# A minibinder against a Porphyromonas terminase small subunit

Our target was the P27 family phage terminase small subunit from Porphyromonas.

Target sequence: MARRTNSKETQTNSKQAQATSKARSTSKRASSAKSAEAPQEDKAKKKFEEIKEVLTELKLYSELYDSLIMSCAQMIYLRDEAFKSMQEKGVTVEEHTSAGDTRLKINPAFNAYRDTTKELRGALNDLAMNVRASMAPTEDQLDSLTDKLDNITQ

Starting binder: QRLSDDEPITLEELKEMLALIKGEEVEEPFNDYFKEFAHFFNKGDIKRIEKQIKILEKKQEEEQ

Backbone model:
């Protein structure tokens, strides 16, 4: 039933690194990006600090995790921005051709939300596996980490 | 397969969306993705989908 779709989506997660490269290819945006209102970097940084604080409280923090923590934080931010777009515009958008026809398209935020949600799930798993491998946490510490990270990603 | 956001939604995809939003069973879905996110479709989306289905079905019949 969904075997082809599920396997293709799993394969495309590694190919969906374009969300990371898309965020990195902002050189043209930087030259004219005053309209960005600078708060988007602040929002990702806030989530970074929340995750870092959870790890610190549990005695599981290492600065070696900072890039993974930032990846999680950036995915939370991007997912939340996609969600806001869907709240404002809906999941479908009408397009009117010059011939007067109406077409219905998916709001690009729909795919962005799906992609960033999957990427976030992967990044959180990567973080947890790195913590497990390098900090040898107890089961109680891992359970606490999972619960606290779930609260942050809501 | 990932749903394209650059191309119009097809008639078959619109019908699948509507069925999933209504909670109906879809035996061979084109995209399981819609089931996971069916709750994001608001009333405006539903109206647009129903309207577009009628438009596309009429065109399909006329082109036969």
């Amino acid at each position: 039933m969904a075997r082809r779709t599920n396997s293709k989506e799993t394969q495309t997660n590694s190919k969906q690194a374009q969300a990371t490269s898309k965020a990195r290819s902002t050189s043209k945006r930087a030259s004219s990006a005053k309209s960005a209102e600078a708060p988007q970097e602040d929002k990702a940084k806030k989530k970074f600090e929340e995750i870092k604080e959870v790890l610190t409280e549990l005695k599981l923090y290492s600065e070696l995790y900072d890039s993974l923590i930032m990846s999680c934080a950036q995915m939370i931010y991007l997912r939340d921005e996609a969600f806001k777009s869907m709240q404002e515009k809906g999941v479908t958008v009408e397009e009117h051709t010059s011939a007067g026809d109406t077409r219905l398209k998916i709001n690009p935020a729909f795919n962005a939300y799906r992609d960033t949600t999957k990427e976030l799930r992967g990044a959180l798993n990567d973080l947890a596996m790195n913590v497990r491998a390098s900090m040898a946490p107890t089961e109680d510490q891992l359970d606490s980490l999972t619960d606290k990270l779930d609260n942050i990603t809501q | 397969q990932r749903l394209s956001d650059d191309e119009p939604i097809t008639l078959e995809e619109l019908k699948e969306m509507l069925a999933l939003i209504k909670g109906e069973e879809v035996e061979e879905p084109f995209n399981d993705y819609f089931k996971e996110f069916a709750h994001f479709f608001n009333k405006g989306d539903i109206k647009r989908i129903e309207k577009q289905i009628k438009i596309l079905e009429k065109k399909q019949e006329e082109e036969q």

Nothing was measured in a lab: every structure and every outcome here was computed.

## The N-terminal loop and helix 3

Let's begin with R2Y/S4F/P8E. In the binder's N-terminal loop, Arg2 formed a salt bridge with the target's Asp115, Ser4 grazed Ile106 and Asn111, and Pro8 rested against Arg103. When binding was modelled, the result was parity with the incumbent, our starting design, which stayed. Glu8 paired with the target's Arg103 and Phe4 met Ile106, but the Asp115 bridge and binder Leu3's contacts vanished. Gains and losses probably cancelled.

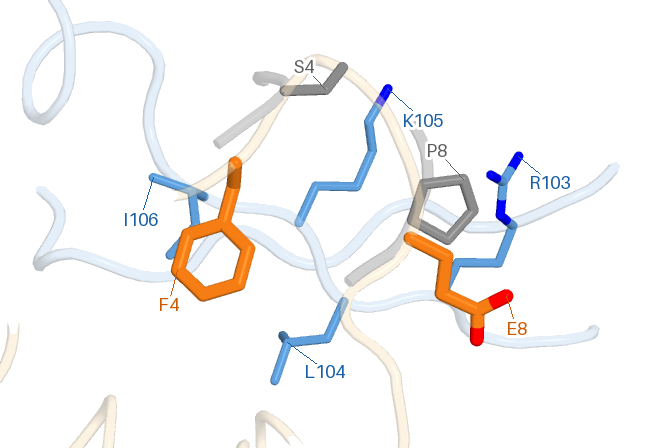
P8E and S4F near target Arg103 and Ile106, with old side chains gray, new ones orange and target residues blue. Throughout, dashed lines are the polar contacts of just the one model drawn; the description keeps to bonds found in a majority of the models.

Next came E28K/D45Y/R48M. Binder Glu28 had no steady partner, while Asp45 and Arg48, in helix 3, both hydrogen-bonded to the target's Thr92. This variant was predicted to bind far more weakly than the incumbent. It could not be placed reliably, perhaps because neither new helix 3 side chain could reproduce those polar bonds.

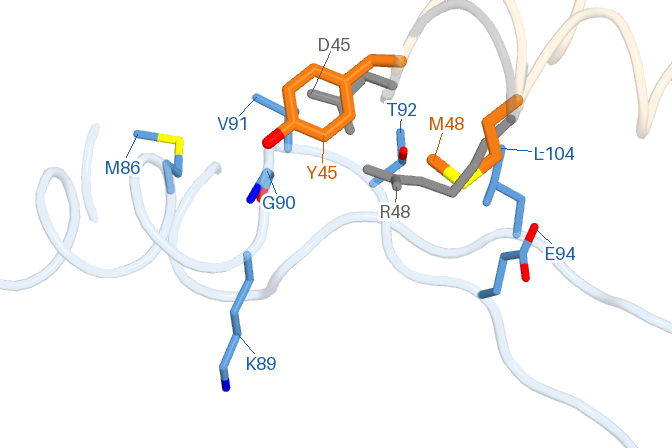
R48M and D45Y, overlaid on the incumbent's pose, near target Val91, Thr92 and Glu94.

In E36N/N42T/I49M, binder Glu36 had no lasting contact, Asn42 brushed the target's Gly90, and Ile49 in helix 3 leaned on Thr92. Binding-wise, the prediction was essentially unchanged, so the incumbent stayed. Met49 also reached the target's Leu104, while Asn36 and Thr42 held nothing. These positions seemed to have some latitude.

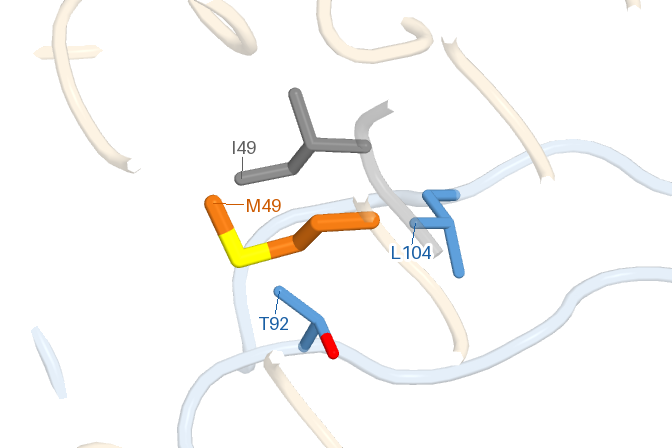
I49M beside target Thr92 and Leu104.

## Helix 2 and the target's strands

Now consider L3M/F37Y. Binder Leu3 touched the target's Ile106 and bonded through its backbone to Asn111; Phe37, in helix 2, lay against Phe110, Tyr113 and Arg114. The computed result was a gain in binding, and this variant became the incumbent. Both new residues kept the same partners, so the contacts did not explain it. Tyrosine's hydroxyl might suit a partly polar patch, but neither mutation was tried alone.

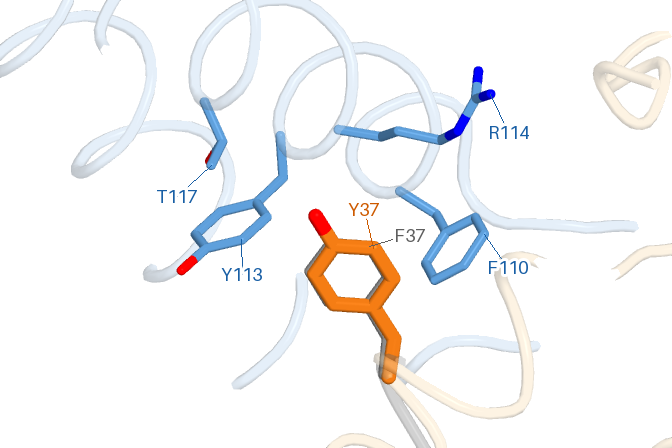
F37Y among target Phe110, Tyr113 and Arg114.

F40L/Q52M changed binder Phe40, nestled against the target's helical Phe83, Met86 and Tyr113, and Gln52, which hydrogen-bonded to the Thr102 backbone. This binder was expected to bind far more weakly. No trustworthy pose emerged. Losing the ring, the amide or both could have been responsible.

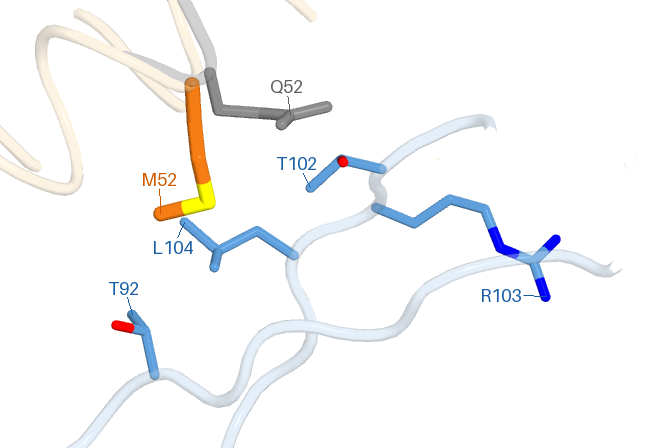
Q52M, overlaid on the incumbent's pose, near target Thr102, Arg103 and Leu104.

With P8A/R48Y, the binder exchanged the proline beside target Arg103 and the arginine that bonded to Lys89 and Thr92 while lying along Glu94 and Leu104. Predicted binding was severely impaired. The placement was uncertain, as in the earlier Arg48 variant, suggesting a need for that long hydrogen-bond donor.

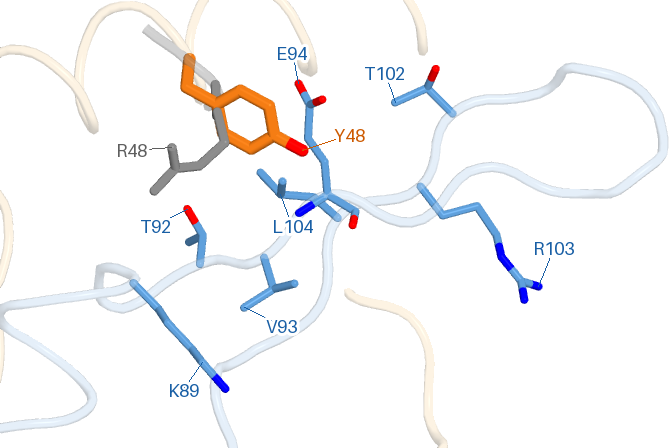
R48Y, overlaid on the incumbent's pose, near target Lys89, Thr92 and Glu94.

## Helix 3 and its neighbours

F41L/I49F/Q52Y altered three binder residues facing the target's strand region: Phe41 at Val91, Ile49 at Thr92, and Gln52 at Thr102 through Leu104. Modelling returned a large loss relative to the incumbent. Yet Leu41 kept its partner, Phe49 added target Leu104, and Tyr52 hydrogen-bonded to Glu94 and Thr102. Elsewhere, binder Met17 and Phe34 lost target Ile106 and Phe110, respectively, so the new rings may have disturbed the wider fit.

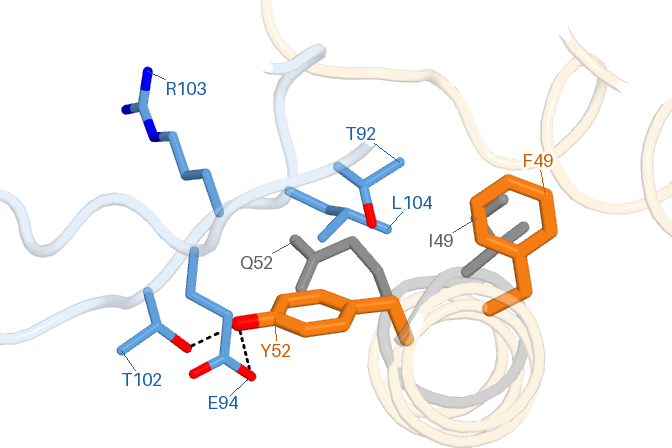
Q52Y and I49F near target Thr92, Glu94, Thr102 and Leu104.

Y37F/D45S/K51N restored the binder's original residue at the target's Phe110 patch, shortened Asp45, which bonded to Val91 and Thr92, and removed Lys51's salt bridge to Glu94. The variant was predicted to bind much more weakly. Ser45 only skimmed the target, Asn51 had no partner, Phe37 retained just target Phe110, and the N-terminal loop loosened. Since Phe37 had fitted well originally, the missing aspartate was a plausible culprit.

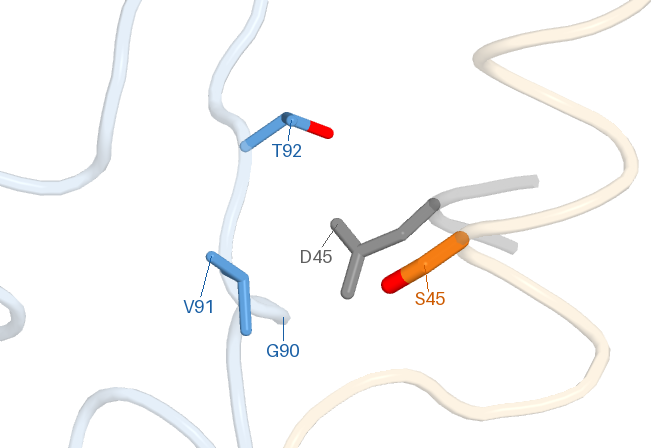
D45S beside target Gly90, Val91 and Thr92.

P8L/I9L/Q52E involved binder Pro8 at target Arg103, Gln52 at the Thr102 backbone, and Ile9, which paired backbones with Leu104 and touched Lys105 and Ile106. Computed binding was impaired. Leu8 added target Glu95, and Glu52 formed a salt bridge with Arg103 but lost the Thr102 bond. Leu9 kept the backbone pairing yet missed Ile106, hinting that isoleucine's branching fitted this strand better.

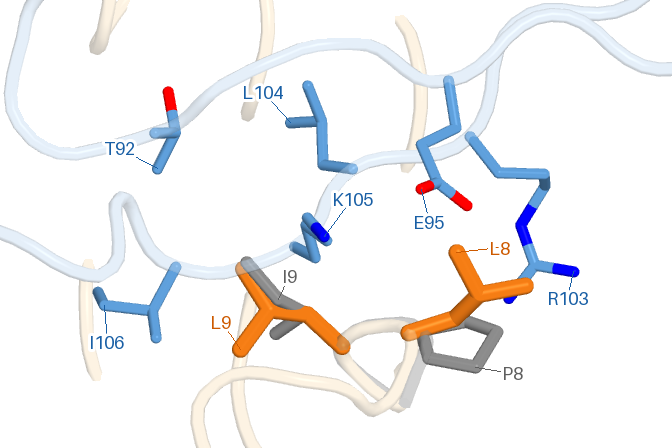
I9L and P8L near target Arg103, Leu104 and Ile106, with the old binder overlaid on the new pose.

N42D/K51S/Q52E replaced binder Asn42, at the fringe of target Gly90, along with Lys51 and Gln52, the partners of Glu94 and Thr102. The modelled result was a loss of binding relative to the incumbent. Asp42 and Ser51 found no steady partners, and Glu52 touched only target Leu104. Added negative charge near the target's Glu94 may have compounded the missing bonds.

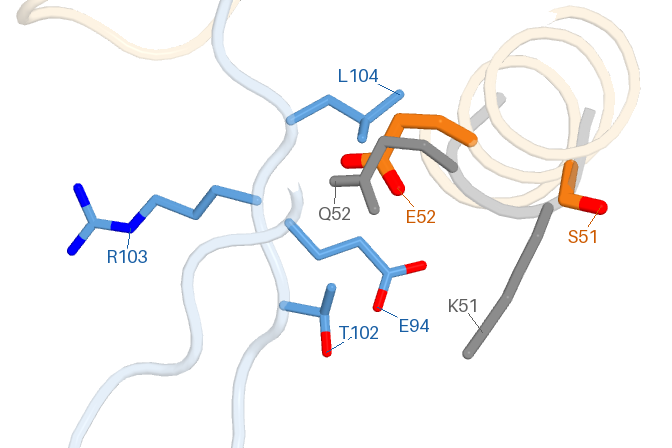
Q52E and K51S near target Glu94, Thr102 and Leu104.

## The aromatic face of helix 2

That brings us to Y33W/F34E. Both original binder rings touched the target's Phe110, with Tyr33 also meeting Arg114 and Phe34 meeting Ile106. This binder was expected to bind more weakly. Trp33 kept only Phe110, and Glu34 made no stable contact. A carboxylate was probably a poor match for this greasy surface.

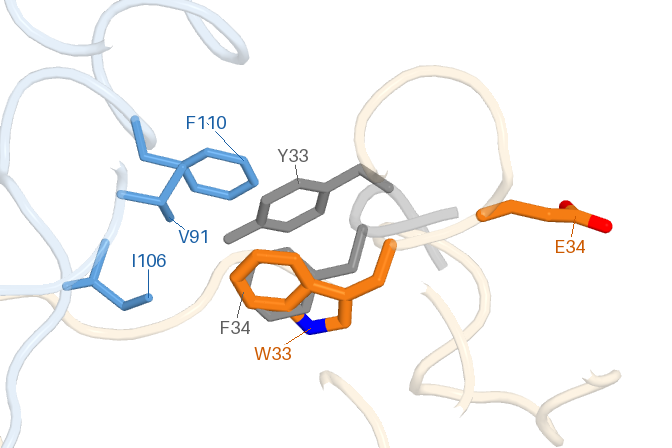
Y33W and F34E near target Ile106 and Phe110, with the old binder overlaid on the new pose.

F40K/K51L took the binder's ring from the target's Phe83, Met86 and Tyr113, and its lysine from Glu94. Binding-wise, the prediction was far poorer. Lys40 reached only Phe83, Leu51 had no partner, and the N-terminal loop released target Asn111 and Asp115. A charged chain likely covered the hydrophobic patch badly.

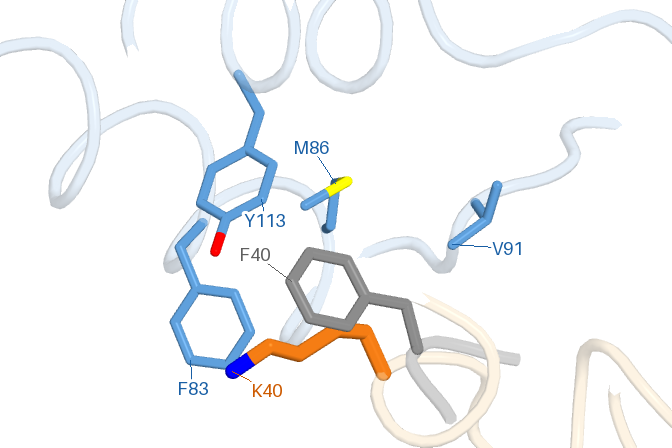
F40K near target Phe83, Met86 and Tyr113.

Y33E/R48Y changed binder Tyr33, against target Phe110 and Arg114, and Arg48, bonded to Lys89 and Thr92. The calculation gave a steep loss of binding. No dependable pose was found, again consistent with a need for Arg48, although the lost ring could also have mattered.

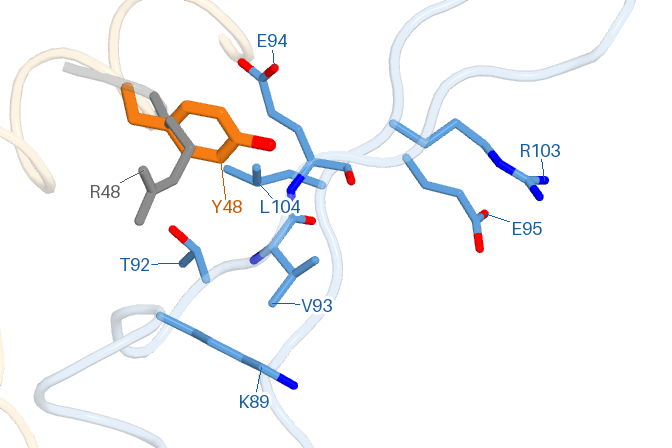
R48Y, overlaid on the incumbent's pose, near target Thr92, Glu94 and Leu104.

R2Q/F40N/F41W replaced binder Arg2 at target Asp115, Phe40 at the Phe83 patch, and Phe41 at Val91. This variant was predicted to bind far more weakly. Its position on the target was unresolved, so we could only suspect the lost charge and altered rings.

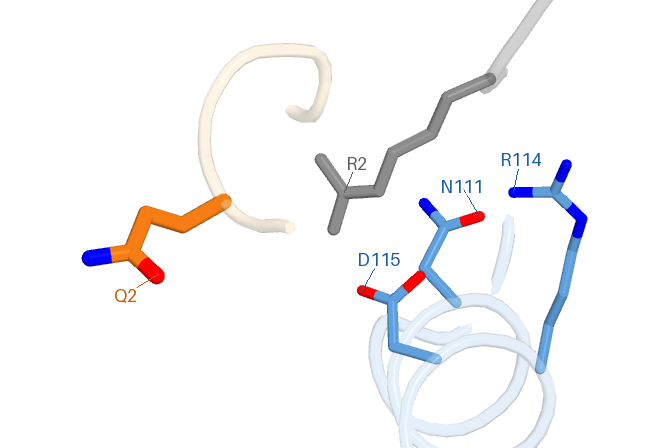
R2Q, overlaid on the incumbent's pose, near target Asn111, Arg114 and Asp115.

## The binder's loops and the surface around target Ile106

In M3I/F30L/N31Y, binder Met3 had touched the target's Ile106 and Asn111, while loop residues Phe30 and Asn31 had no regular partners. Computed binding improved, making this variant the incumbent. Ile3 kept those contacts and added target Phe110, and binder Asp5 gained a hydrogen bond to Asn111. The branched side chain may have seated the loop better, though Leu30 and Tyr31, still without partners, could have helped indirectly.

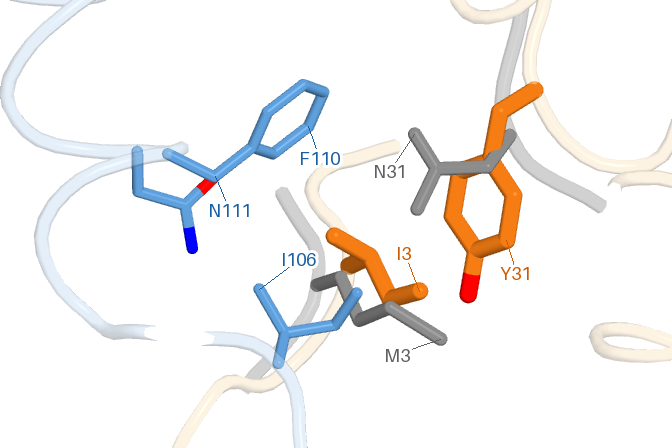
M3I and N31Y, with target Ile106, Phe110 and Asn111.

S4L/E7Q/F41W changed binder Ser4 and Glu7, which grazed target Ile106 and Lys105, and Phe41, against Val91. Modelled binding showed a large loss relative to the new incumbent. Leu4 met target Asn111, Gln7 remained marginal, and Trp41 extended to Phe110, but binder Arg2 lost its grip. The extra bulk possibly displaced the loop.

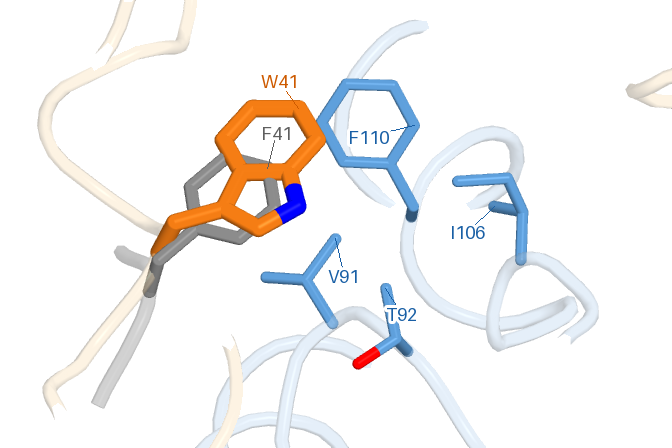
F41W near target Val91, Ile106 and Phe110.

For D5F/P8V/L14W, binder Asp5 had contacted target Ile106, Pro108 and Asn111, Pro8 had met Arg103, and Leu14 in helix 1 had brushed Leu104. This binder was expected to bind far more weakly. Phe5 and Trp14 both reached target Ile106, but the pose moved, Val8 nearly left Arg103, and the Asp115 bridge broke. Crowding seemed a likely cause.

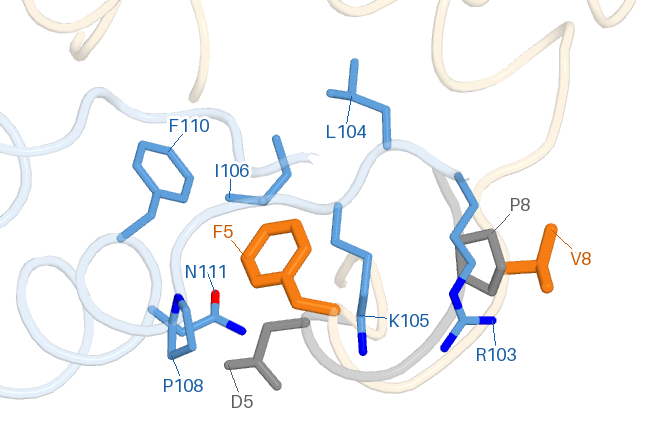
D5F and P8V near target Arg103, Ile106 and Asn111.

I3A/D6E trimmed binder Ile3, which lay against target Ile106 and Phe110, and lengthened Asp6, whose backbone bonded to Lys105. Predicted binding was impaired. Glu6 preserved that bond, but Ala3 lost contact, the pose shifted, and binder Arg2 let go. Alanine was probably too small to hold the loop down.

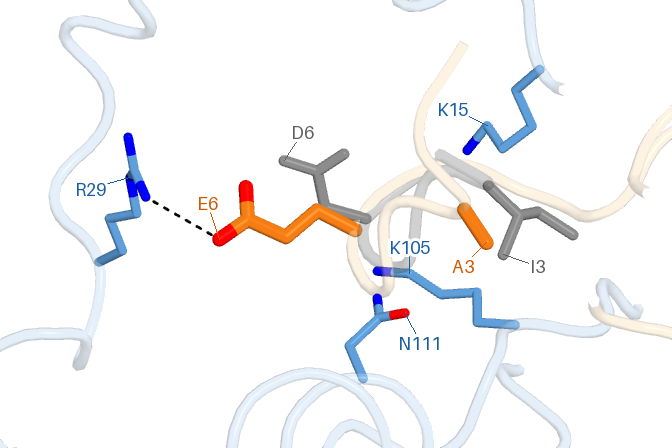
I3A and D6E, with target Lys105 and Asn111 and the old binder overlaid on the new pose.

D6N/I9L/F40S changed binder Asp6 and Ile9, along the target strand from Leu104 to Ile106, and Phe40 at the Phe83 patch. The computed result was a loss of binding relative to the incumbent. The backbone bonds survived, but Leu9 again missed target Ile106, Ser40 touched only Met86, and binder Asp5 lost its Asn111 bond. Reduced hydrophobic coverage may have been the cost.

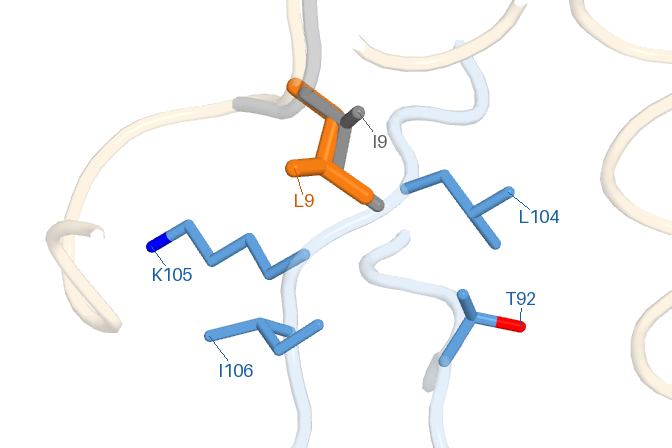
I9L beside target Leu104, Lys105 and Ile106.

## The whole interface

The best design came from L3M/F37Y followed by M3I/F30L/N31Y. It was predicted to bind far better than the start, with a confidently modelled interface.

Final binder: QRISDDEPITLEELKEMLALIKGEEVEEPLYDYFKEYAHFFNKGDIKRIEKQIKILEKKQEEEQ

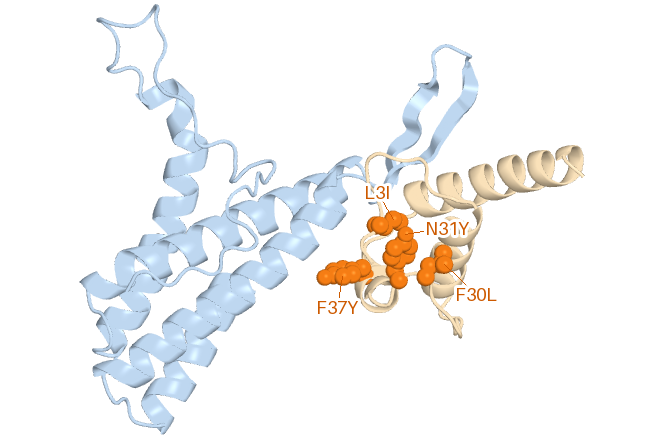
The final complex, with the target pale blue, the binder pale orange and side chains that differ from the start as orange spheres.

So what did this target want? Mutations always came in groups, so each preference is an inference. In the binder's N-terminal loop, the predictions favored a sizeable hydrophobic residue at position 3, best seen with isoleucine against target Ile106 and Phe110. They also favored Ile9 along the target's strand and Arg2 paired with its Asp115.

In and just after helix 2, they favored aromatic binder residues: Tyr33, Phe34 and Tyr37 around target Phe110, Phe40 against Phe83, Met86 and Tyr113, and Phe41 on Val91. In helix 3, they favored polar ones, above all Asp45 and Arg48 bonding around target Thr92, with Lys51 and Gln52 retained.

The predictions argued against charged or small residues on the aromatic face, against replacing Asp45 or Arg48, and against added bulk that gained a local contact while unseating the rest of the binder.